This site asks a binder to cover exposed aromatic and methionine side chains while also accommodating the arginines, the glutamate and the open backbone groups beside them. Burying nonpolar surface is generally favorable, but burying a polar group without a partner is costly. The target is a MazF family transcriptional regulator from Chloroflexota, possibly a single domain of it, and the binder is a helical miniprotein of 75 residues. All structures and effects on binding here come from computation, not experiment.

Target sequence: MRRGELYRVHWPDGDAKRDRVYLVVSREEFLQRVFSSVVCVPVYSRAIGLSTEVPVGPMEGLKHESVLRCDVLTSVGRHVLTQYVGFISSEKMRAVNRAMASALDIDGRDLR

Starting binder: MSEEEKEDEERVEIIMKQILRAVKKMKKEGADEEAIRRFLKTFLKNLASYEGASPRLLEEVKKKLKEEGLEDLFQ

At the start, binder helix 1 lies against target Tyr84, with Arg11 forming a salt bridge to target Glu5. Helix 2 covers target Met59 and Phe87, and the loop after it reaches target Glu5 and Arg3. Each design is built on the template, the best binder so far, and compared with it. Substitutions always refer to the binder.

Gln18→Asn + Phe39→Ile + Asn46→Tyr seems to leave predicted affinity about intact. The shorter amide at 18 trades hydrogen bonds to the backbone of target Pro58 and Met59 for one to the backbone of Val85. Ile39 still rests on target Met59, and Tyr46 shifts from target Phe87 to Met59. Ile15 gains contact with target Phe87, but Glu51 loses its salt bridge to target Arg3. Gains and losses may cancel, and the starting binder remains the template.

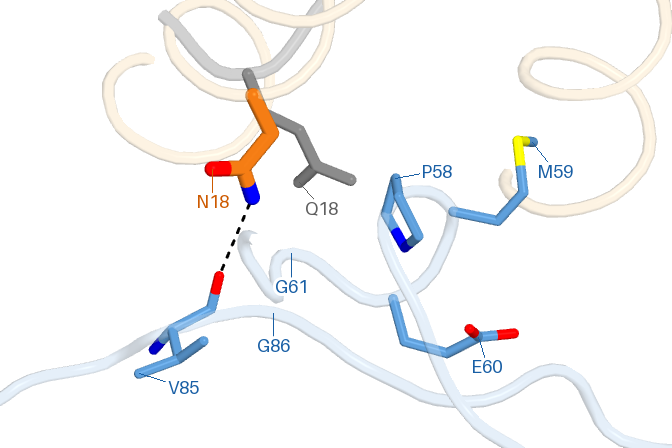
Gln18→Asn near target Pro58, Met59, Gly61 and Val85, with the old side chain gray, the new one orange and target residues blue. Only one of the repeated predictions is pictured each time, with dashes for its possible hydrogen bonds; the discussion ignores those that don't recur across predictions.

Next to the template, the Phe43→Leu + Tyr50→Glu + Glu51→Ile + Gly52→Glu variant is predicted to bind far worse. It has no reliable modelled pose, so only the old contacts offer clues. The substitutions remove aromatic rings from target Phe87, take away the partner of target Arg3, and replace a hydrogen-bond donor to target Glu5 with a like charge. Any of these could be responsible.

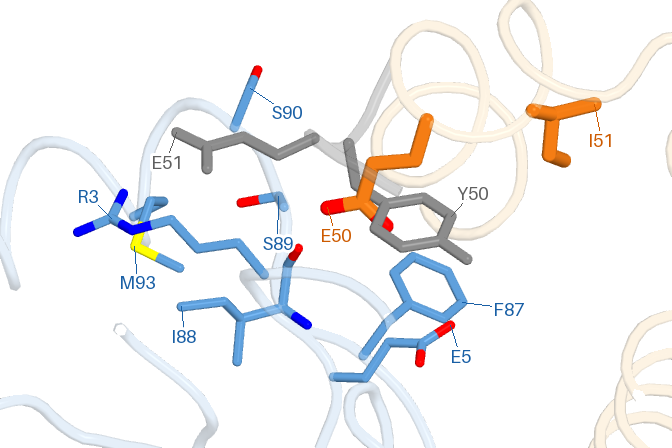
Tyr50→Glu + Glu51→Ile laid onto the template's pose, near target Arg3, Glu5 and Phe87.

With Ile14→Thr + Ile15→Asn applied, predicted binding is greatly enhanced. Ile15 only grazes target Tyr84, whereas Asn15 lies against it and forms a hydrogen bond. Thr14 keeps its contact with that tyrosine and adds target Val85, while Arg21 gains a hydrogen bond to the backbone of target Gly61. Smaller polar residues plausibly seat helix 1 better on this partly polar strand, though their separate shares are unknown. This design becomes the template.

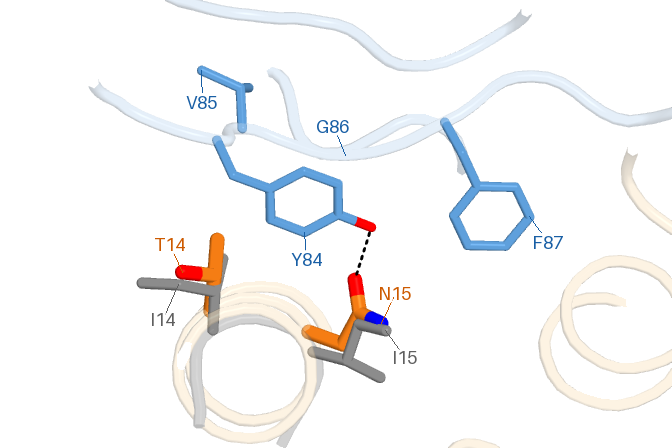
Ile14→Thr + Ile15→Asn beside target Tyr84 and Val85.

With Gln18→Asn + Arg21→Lys + Phe39→Tyr installed, the design is expected to be a superior binder. Asn18 hydrogen-bonds to the backbone of target Val85, where Gln18 bonds to that of Gly61. Lys21 gives up the arginine's bond to target Gly61 but also draws back from target Lys63, which may ease charge repulsion. Tyr39 covers target Met59 as phenylalanine does. Asn18 also appears in the earlier neutral design, so it cannot be credited alone. All three substitutions enter the template.

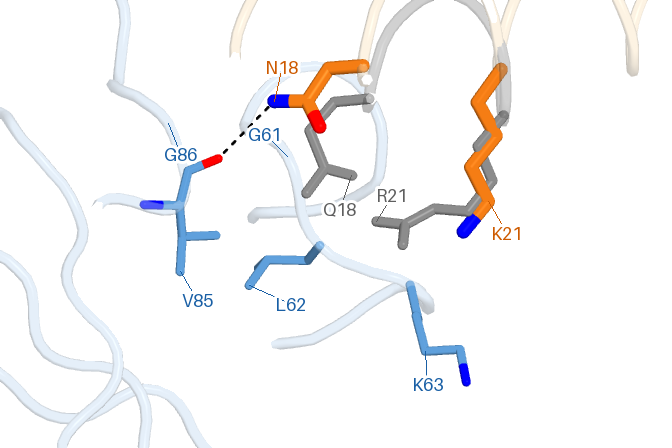
Gln18→Asn + Arg21→Lys near target Gly61, Lys63 and Val85.

For this binder, Asn46→Glu + Glu51→Asp strongly hinders predicted binding. Glu46 gains hydrogen bonds to target Ser90, but the shorter Asp51 no longer pairs with target Arg3, and Thr42 and Phe43 lift off target Met59. The new polar contacts apparently fail to repay the lost salt bridge and nonpolar burial. The template is unchanged.

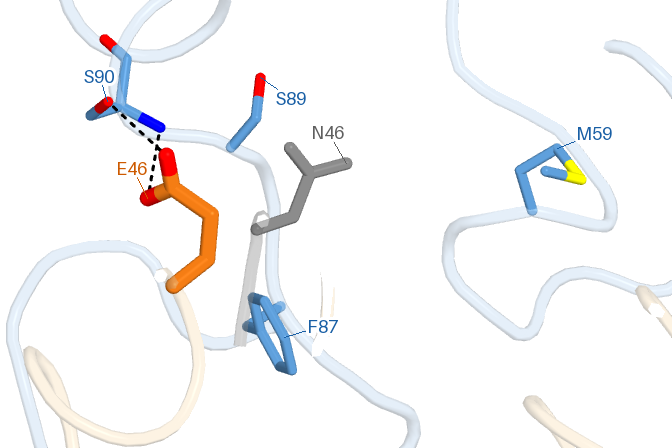
Asn46→Glu near target Met59, Phe87, Ser89 and Ser90.

Arg11→Trp + Lys21→Gln + Tyr39→Lys + Leu47→Gln seems to diminish predicted affinity sharply, and no dependable pose emerges. In the template, Arg11 pairs with target Glu5 and hydrogen-bonds to target Tyr7, while Tyr39 and Leu47 cover target Met59 and Phe87. Removing the charge from the polar patch while putting polar side chains on the nonpolar one probably mismatches both.

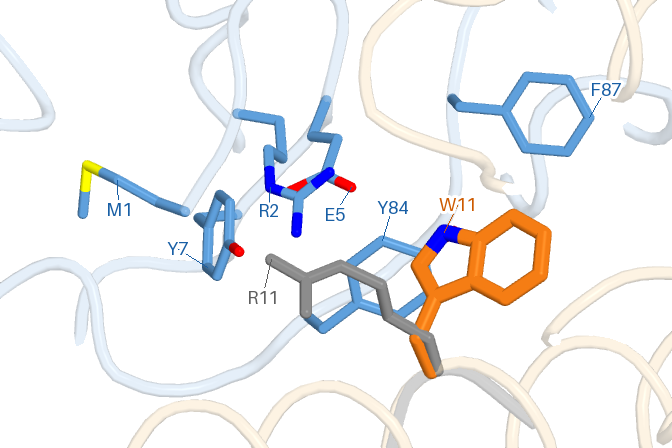
Arg11→Trp laid onto the template's pose, near target Glu5, Tyr7 and Tyr84.

The Tyr50→Phe + Glu51→Met variant binds worse than the template in the model. Phe50 keeps a ring against target Glu5 and Phe87 but lacks the hydroxyl that bonds to the glutamate. Met51 finds no lasting contact in place of the salt bridge to target Arg3. The loop's polar links therefore seem to matter, although this pair cannot show which matters more.

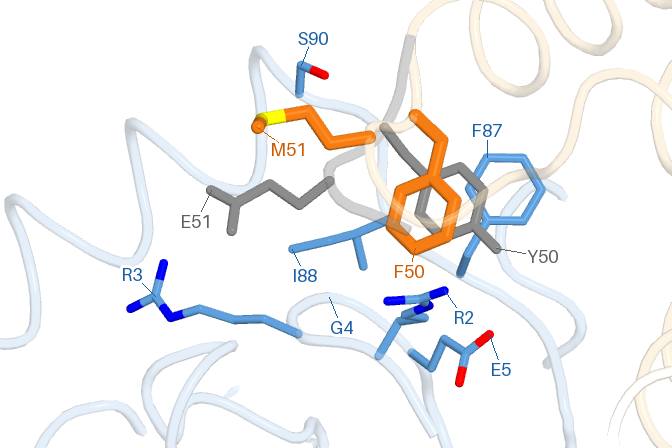
Tyr50→Phe + Glu51→Met near target Arg3, Gly4, Glu5 and Phe87.

With Arg38→Lys + Asn46→Gln + Tyr50→His applied, binding is predicted to be much reduced. Position 38 stays clear of the target, and Gln46 keeps the asparagine's contacts. His50 still touches target Phe87 but loses Glu5, perhaps because it is too short to place a donor there. Asn15 also loses its hydrogen bond to target Tyr84, and Thr42 leaves target Met59.

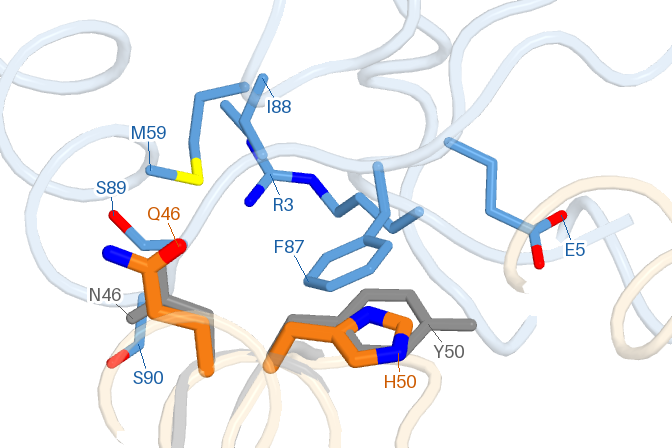
Asn46→Gln + Tyr50→His near target Glu5, Phe87 and Ser89.

With Asn15→Tyr + Tyr39→Met installed, the design is expected to be an inferior binder. Tyr15 retains a hydrogen bond to target Tyr84 and reaches Phe87, yet Glu10 and Thr14 lose contact with target Tyr84 and Val85, respectively. Met39 only brushes target Met59. The bulky ring may push helix 1 away from the strand, or the thinner cover over the target methionine may be the cost.

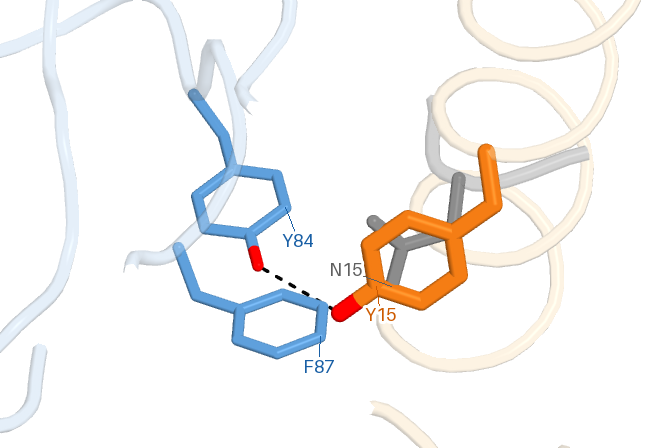
Asn15→Tyr beside target Tyr84 and Phe87.

For this binder, Ser2→Thr + Lys6→Arg + Lys64→Arg + Leu73→Tyr helps predicted binding. None of these positions makes a lasting contact with the target, before or after. Elsewhere, Asp8 gains a salt bridge to target Arg2, and Arg11 settles against the same residue. The effect is presumably indirect, and the contacts do not explain how it arises. This design becomes the template.

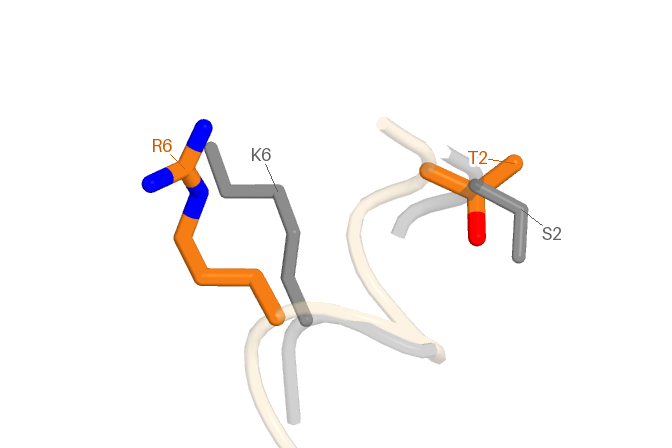
Ser2→Thr + Lys6→Arg, with no target residue near enough to be drawn.

Glu10→Leu + Arg11→Tyr + Ser49→Leu seems to cut predicted affinity heavily. Leu10 drops the glutamate's hydrogen bond to the backbone of target Tyr84. Tyr11 can hydrogen-bond to target Glu5 but cannot form a salt bridge. Asp8 and Asn15 also let go of target Arg2 and Tyr84, respectively. A new bond from the Leu49 backbone to target Ser90 appears to be poor compensation for loosening helix 1.

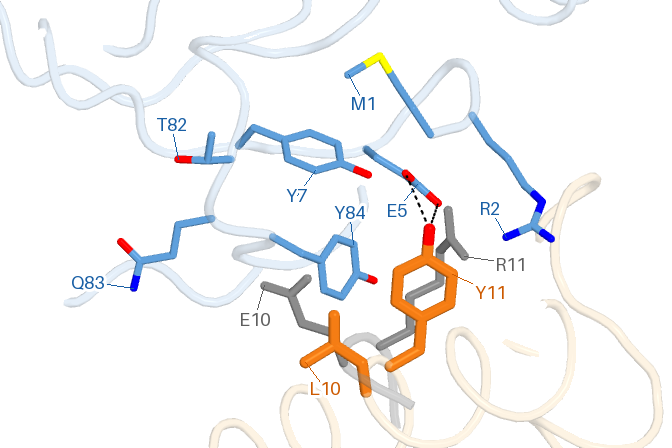
Glu10→Leu + Arg11→Tyr near target Arg2, Glu5 and Tyr84.

Compared with the template, the Glu10→Ala + Arg11→Ile + Tyr50→Glu variant is predicted to bind far worse. Its placement on the target is uncertain. Arg11 and Tyr50 both serve target Glu5 in the template, so substituting them plausibly strands that carboxylate beside a new negative charge. Ala10 also has no side-chain group to bond with the target backbone.

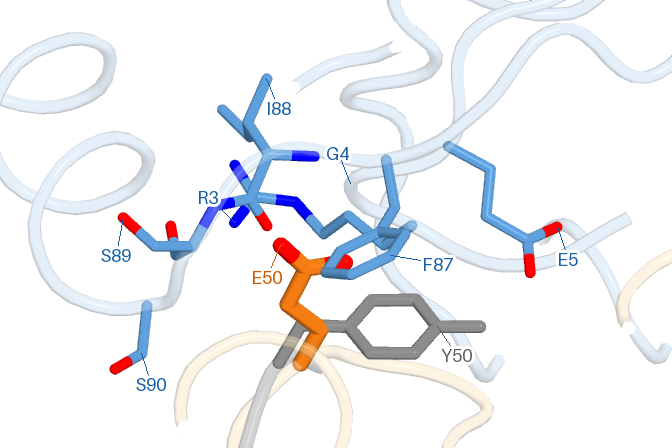
Tyr50→Glu laid onto the template's pose, near target Arg3, Glu5 and Phe87.

With Arg11→Lys + Thr42→Phe + Asn46→Met + Tyr50→Gly applied, modelled binding is greatly reduced. Lys11 keeps the salt bridge to target Glu5, and Met46 keeps the asparagine's contacts. However, Gly50 abandons target Glu5 and Phe87, and Phe42 fails to take over the threonine's contact with target Met59. Asp8 and Glu10 also lose their hold on the target. With losses so widespread, no single cause stands out.

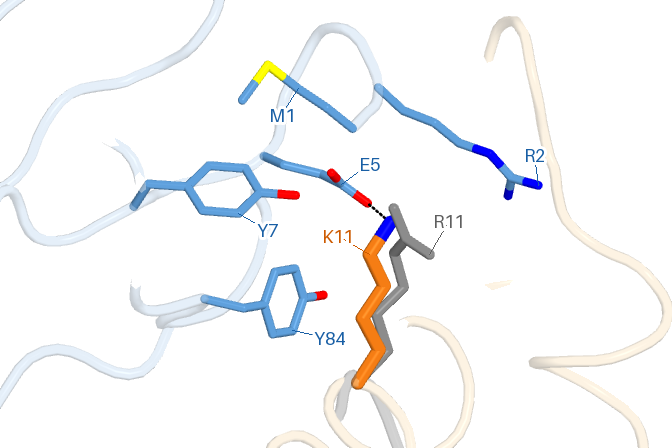
Arg11→Lys near target Arg2, Glu5 and Tyr84.

With Arg11→Ser + Asn18→Asp + Asn46→Asp installed, the design is expected to be a far inferior binder. It yields no trustworthy pose. Serine is too short to replace the arginine at target Glu5, and Asp18 lacks the amide donor that probably engages the backbone of target Val85. Asp46 would also bring a charge next to target Phe87.

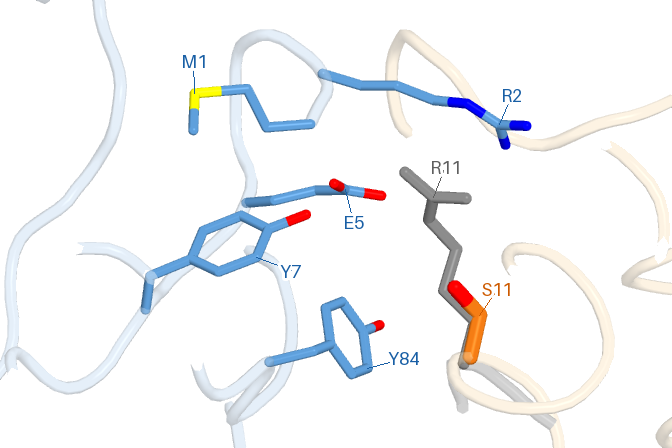
Arg11→Ser laid onto the template's pose, near target Glu5, Tyr7 and Tyr84.

For this binder, Glu4→Phe + Asp8→Arg + Tyr50→Leu + Leu57→Glu severely hinders predicted binding. The salt bridges from positions 4 and 8 to target Arg2 disappear, although Glu57 supplies a new one. Leu50 touches target Phe87 but not Glu5, and Glu51 ends up near the like charge of target Glu28. Moving the acid to helix 3 seems insufficient to offset these changes.

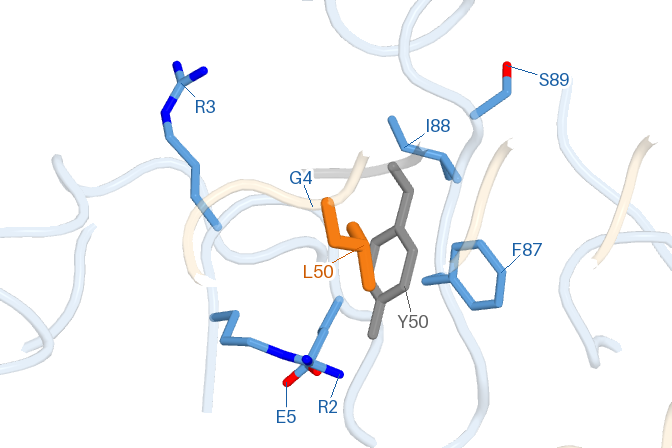
Tyr50→Leu near target Glu5 and Phe87.

Arg11→Lys + Thr14→Ser + Lys21→Ala + Ser49→Ala seems to diminish predicted affinity greatly. Positions 21 and 49 have little contact to lose, while Ser14, lacking the threonine's methyl, leaves target Val85. Lys11 again pairs with target Glu5, and again Asp8 loses target Arg2 and Glu10 loses target Tyr84. The repetition suggests that arginine's broad, flat guanidinium helps position helix 1 in a way that charge alone does not.

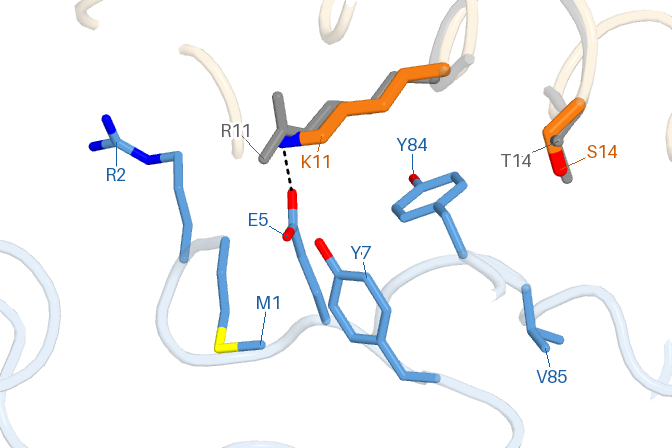
Arg11→Lys + Thr14→Ser near target Glu5, Tyr84 and Val85.

Next to the template, the Glu7→Gln + Arg11→Trp variant binds far worse in the model. Gln7 loses the hydrogen bond to the backbone of target Met1. Trp11 hydrogen-bonds to target Glu5 and Tyr84 and touches Phe87, but it carries no charge, and Asp8 and Glu10 lose their target partners. A well-connected ring apparently does not make up for the surrounding polar network.

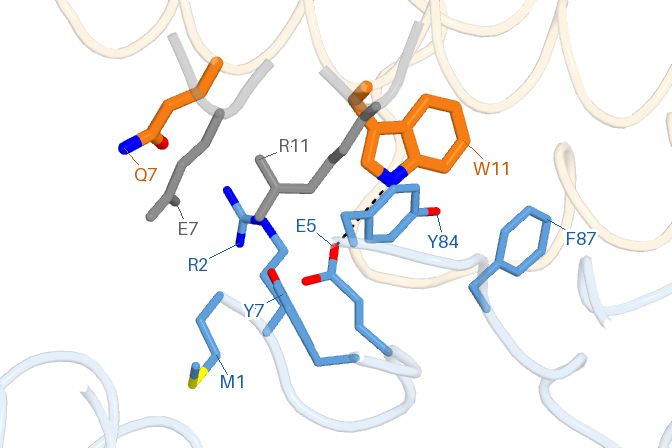
Glu7→Gln + Arg11→Trp near target Met1, Glu5, Tyr84 and Phe87.

With Arg11→Phe + Lys21→Arg + Asn46→Phe + Leu47→Ala applied, predicted binding is much reduced. Phe11 lies against target Tyr84 and Phe87 but offers Glu5 nothing. Phe46 shifts toward target Met59 and Ala47 scarcely reaches Phe87, thinning helix 2's cover of that ring. Arg21 regains its bond to the backbone of target Gly61 and Glu51 picks up target Arg2, but these gains seem too small to compensate.

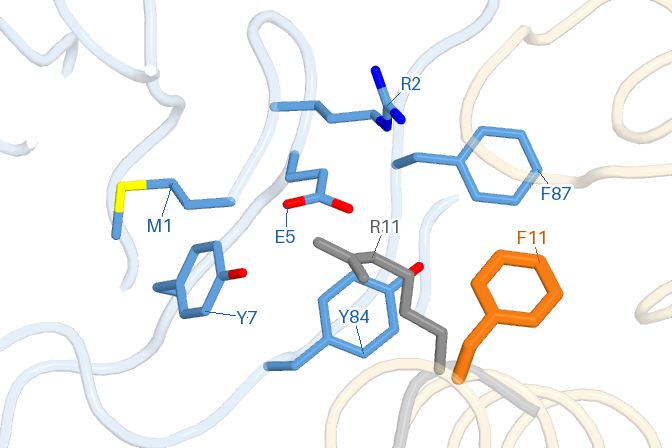
Arg11→Phe near target Glu5, Tyr84 and Phe87.

The best design overall is the template that carries Ser2→Thr + Lys6→Arg + Ile14→Thr + Ile15→Asn + Gln18→Asn + Arg21→Lys + Phe39→Tyr + Lys64→Arg + Leu73→Tyr. It is predicted to bind far better than the starting binder, and its interface is modelled with confidence.

Final binder: MTEEEREDEERVETNMKNILKAVKKMKKEGADEEAIRRYLKTFLKNLASYEGASPRLLEEVKKRLKEEGLEDYFQ

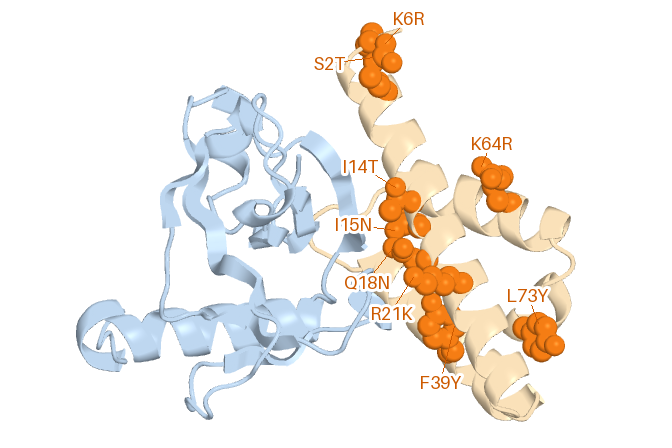
The whole final complex, with the target pale blue, the binder pale orange and side chains that differ from the start as orange spheres.

Because the substitutions come in groups, the preferences at individual positions are inferences. The predictions favor a binder that meets target Glu5 with both Arg11 and the hydroxyl of Tyr50. Every design that replaces either residue fares worse, even with lysine at 11 or phenylalanine at 50. Around this pair they favor acids: Glu4 and Asp8 for target Arg2, Glu51 for target Arg3, and Glu7 and Glu10 for the backbone of target Met1 and Tyr84.

Along target Tyr84 and Val85, the predictions favor compact polar side chains. Thr14 with Asn15 gives the largest gain, and Asn18 supplies a hydrogen bond to the target backbone. Target Met59 and Phe87 appear to want nonpolar cover from Tyr39, Phe43 and Leu47, bordered by Thr42 and a neutral Asn46. The changes to avoid are an acid at 46 or 50, a shorter or uncharged residue at 51, and bulky rings at 11 or 15, whose added contacts come with losses elsewhere along helix 1.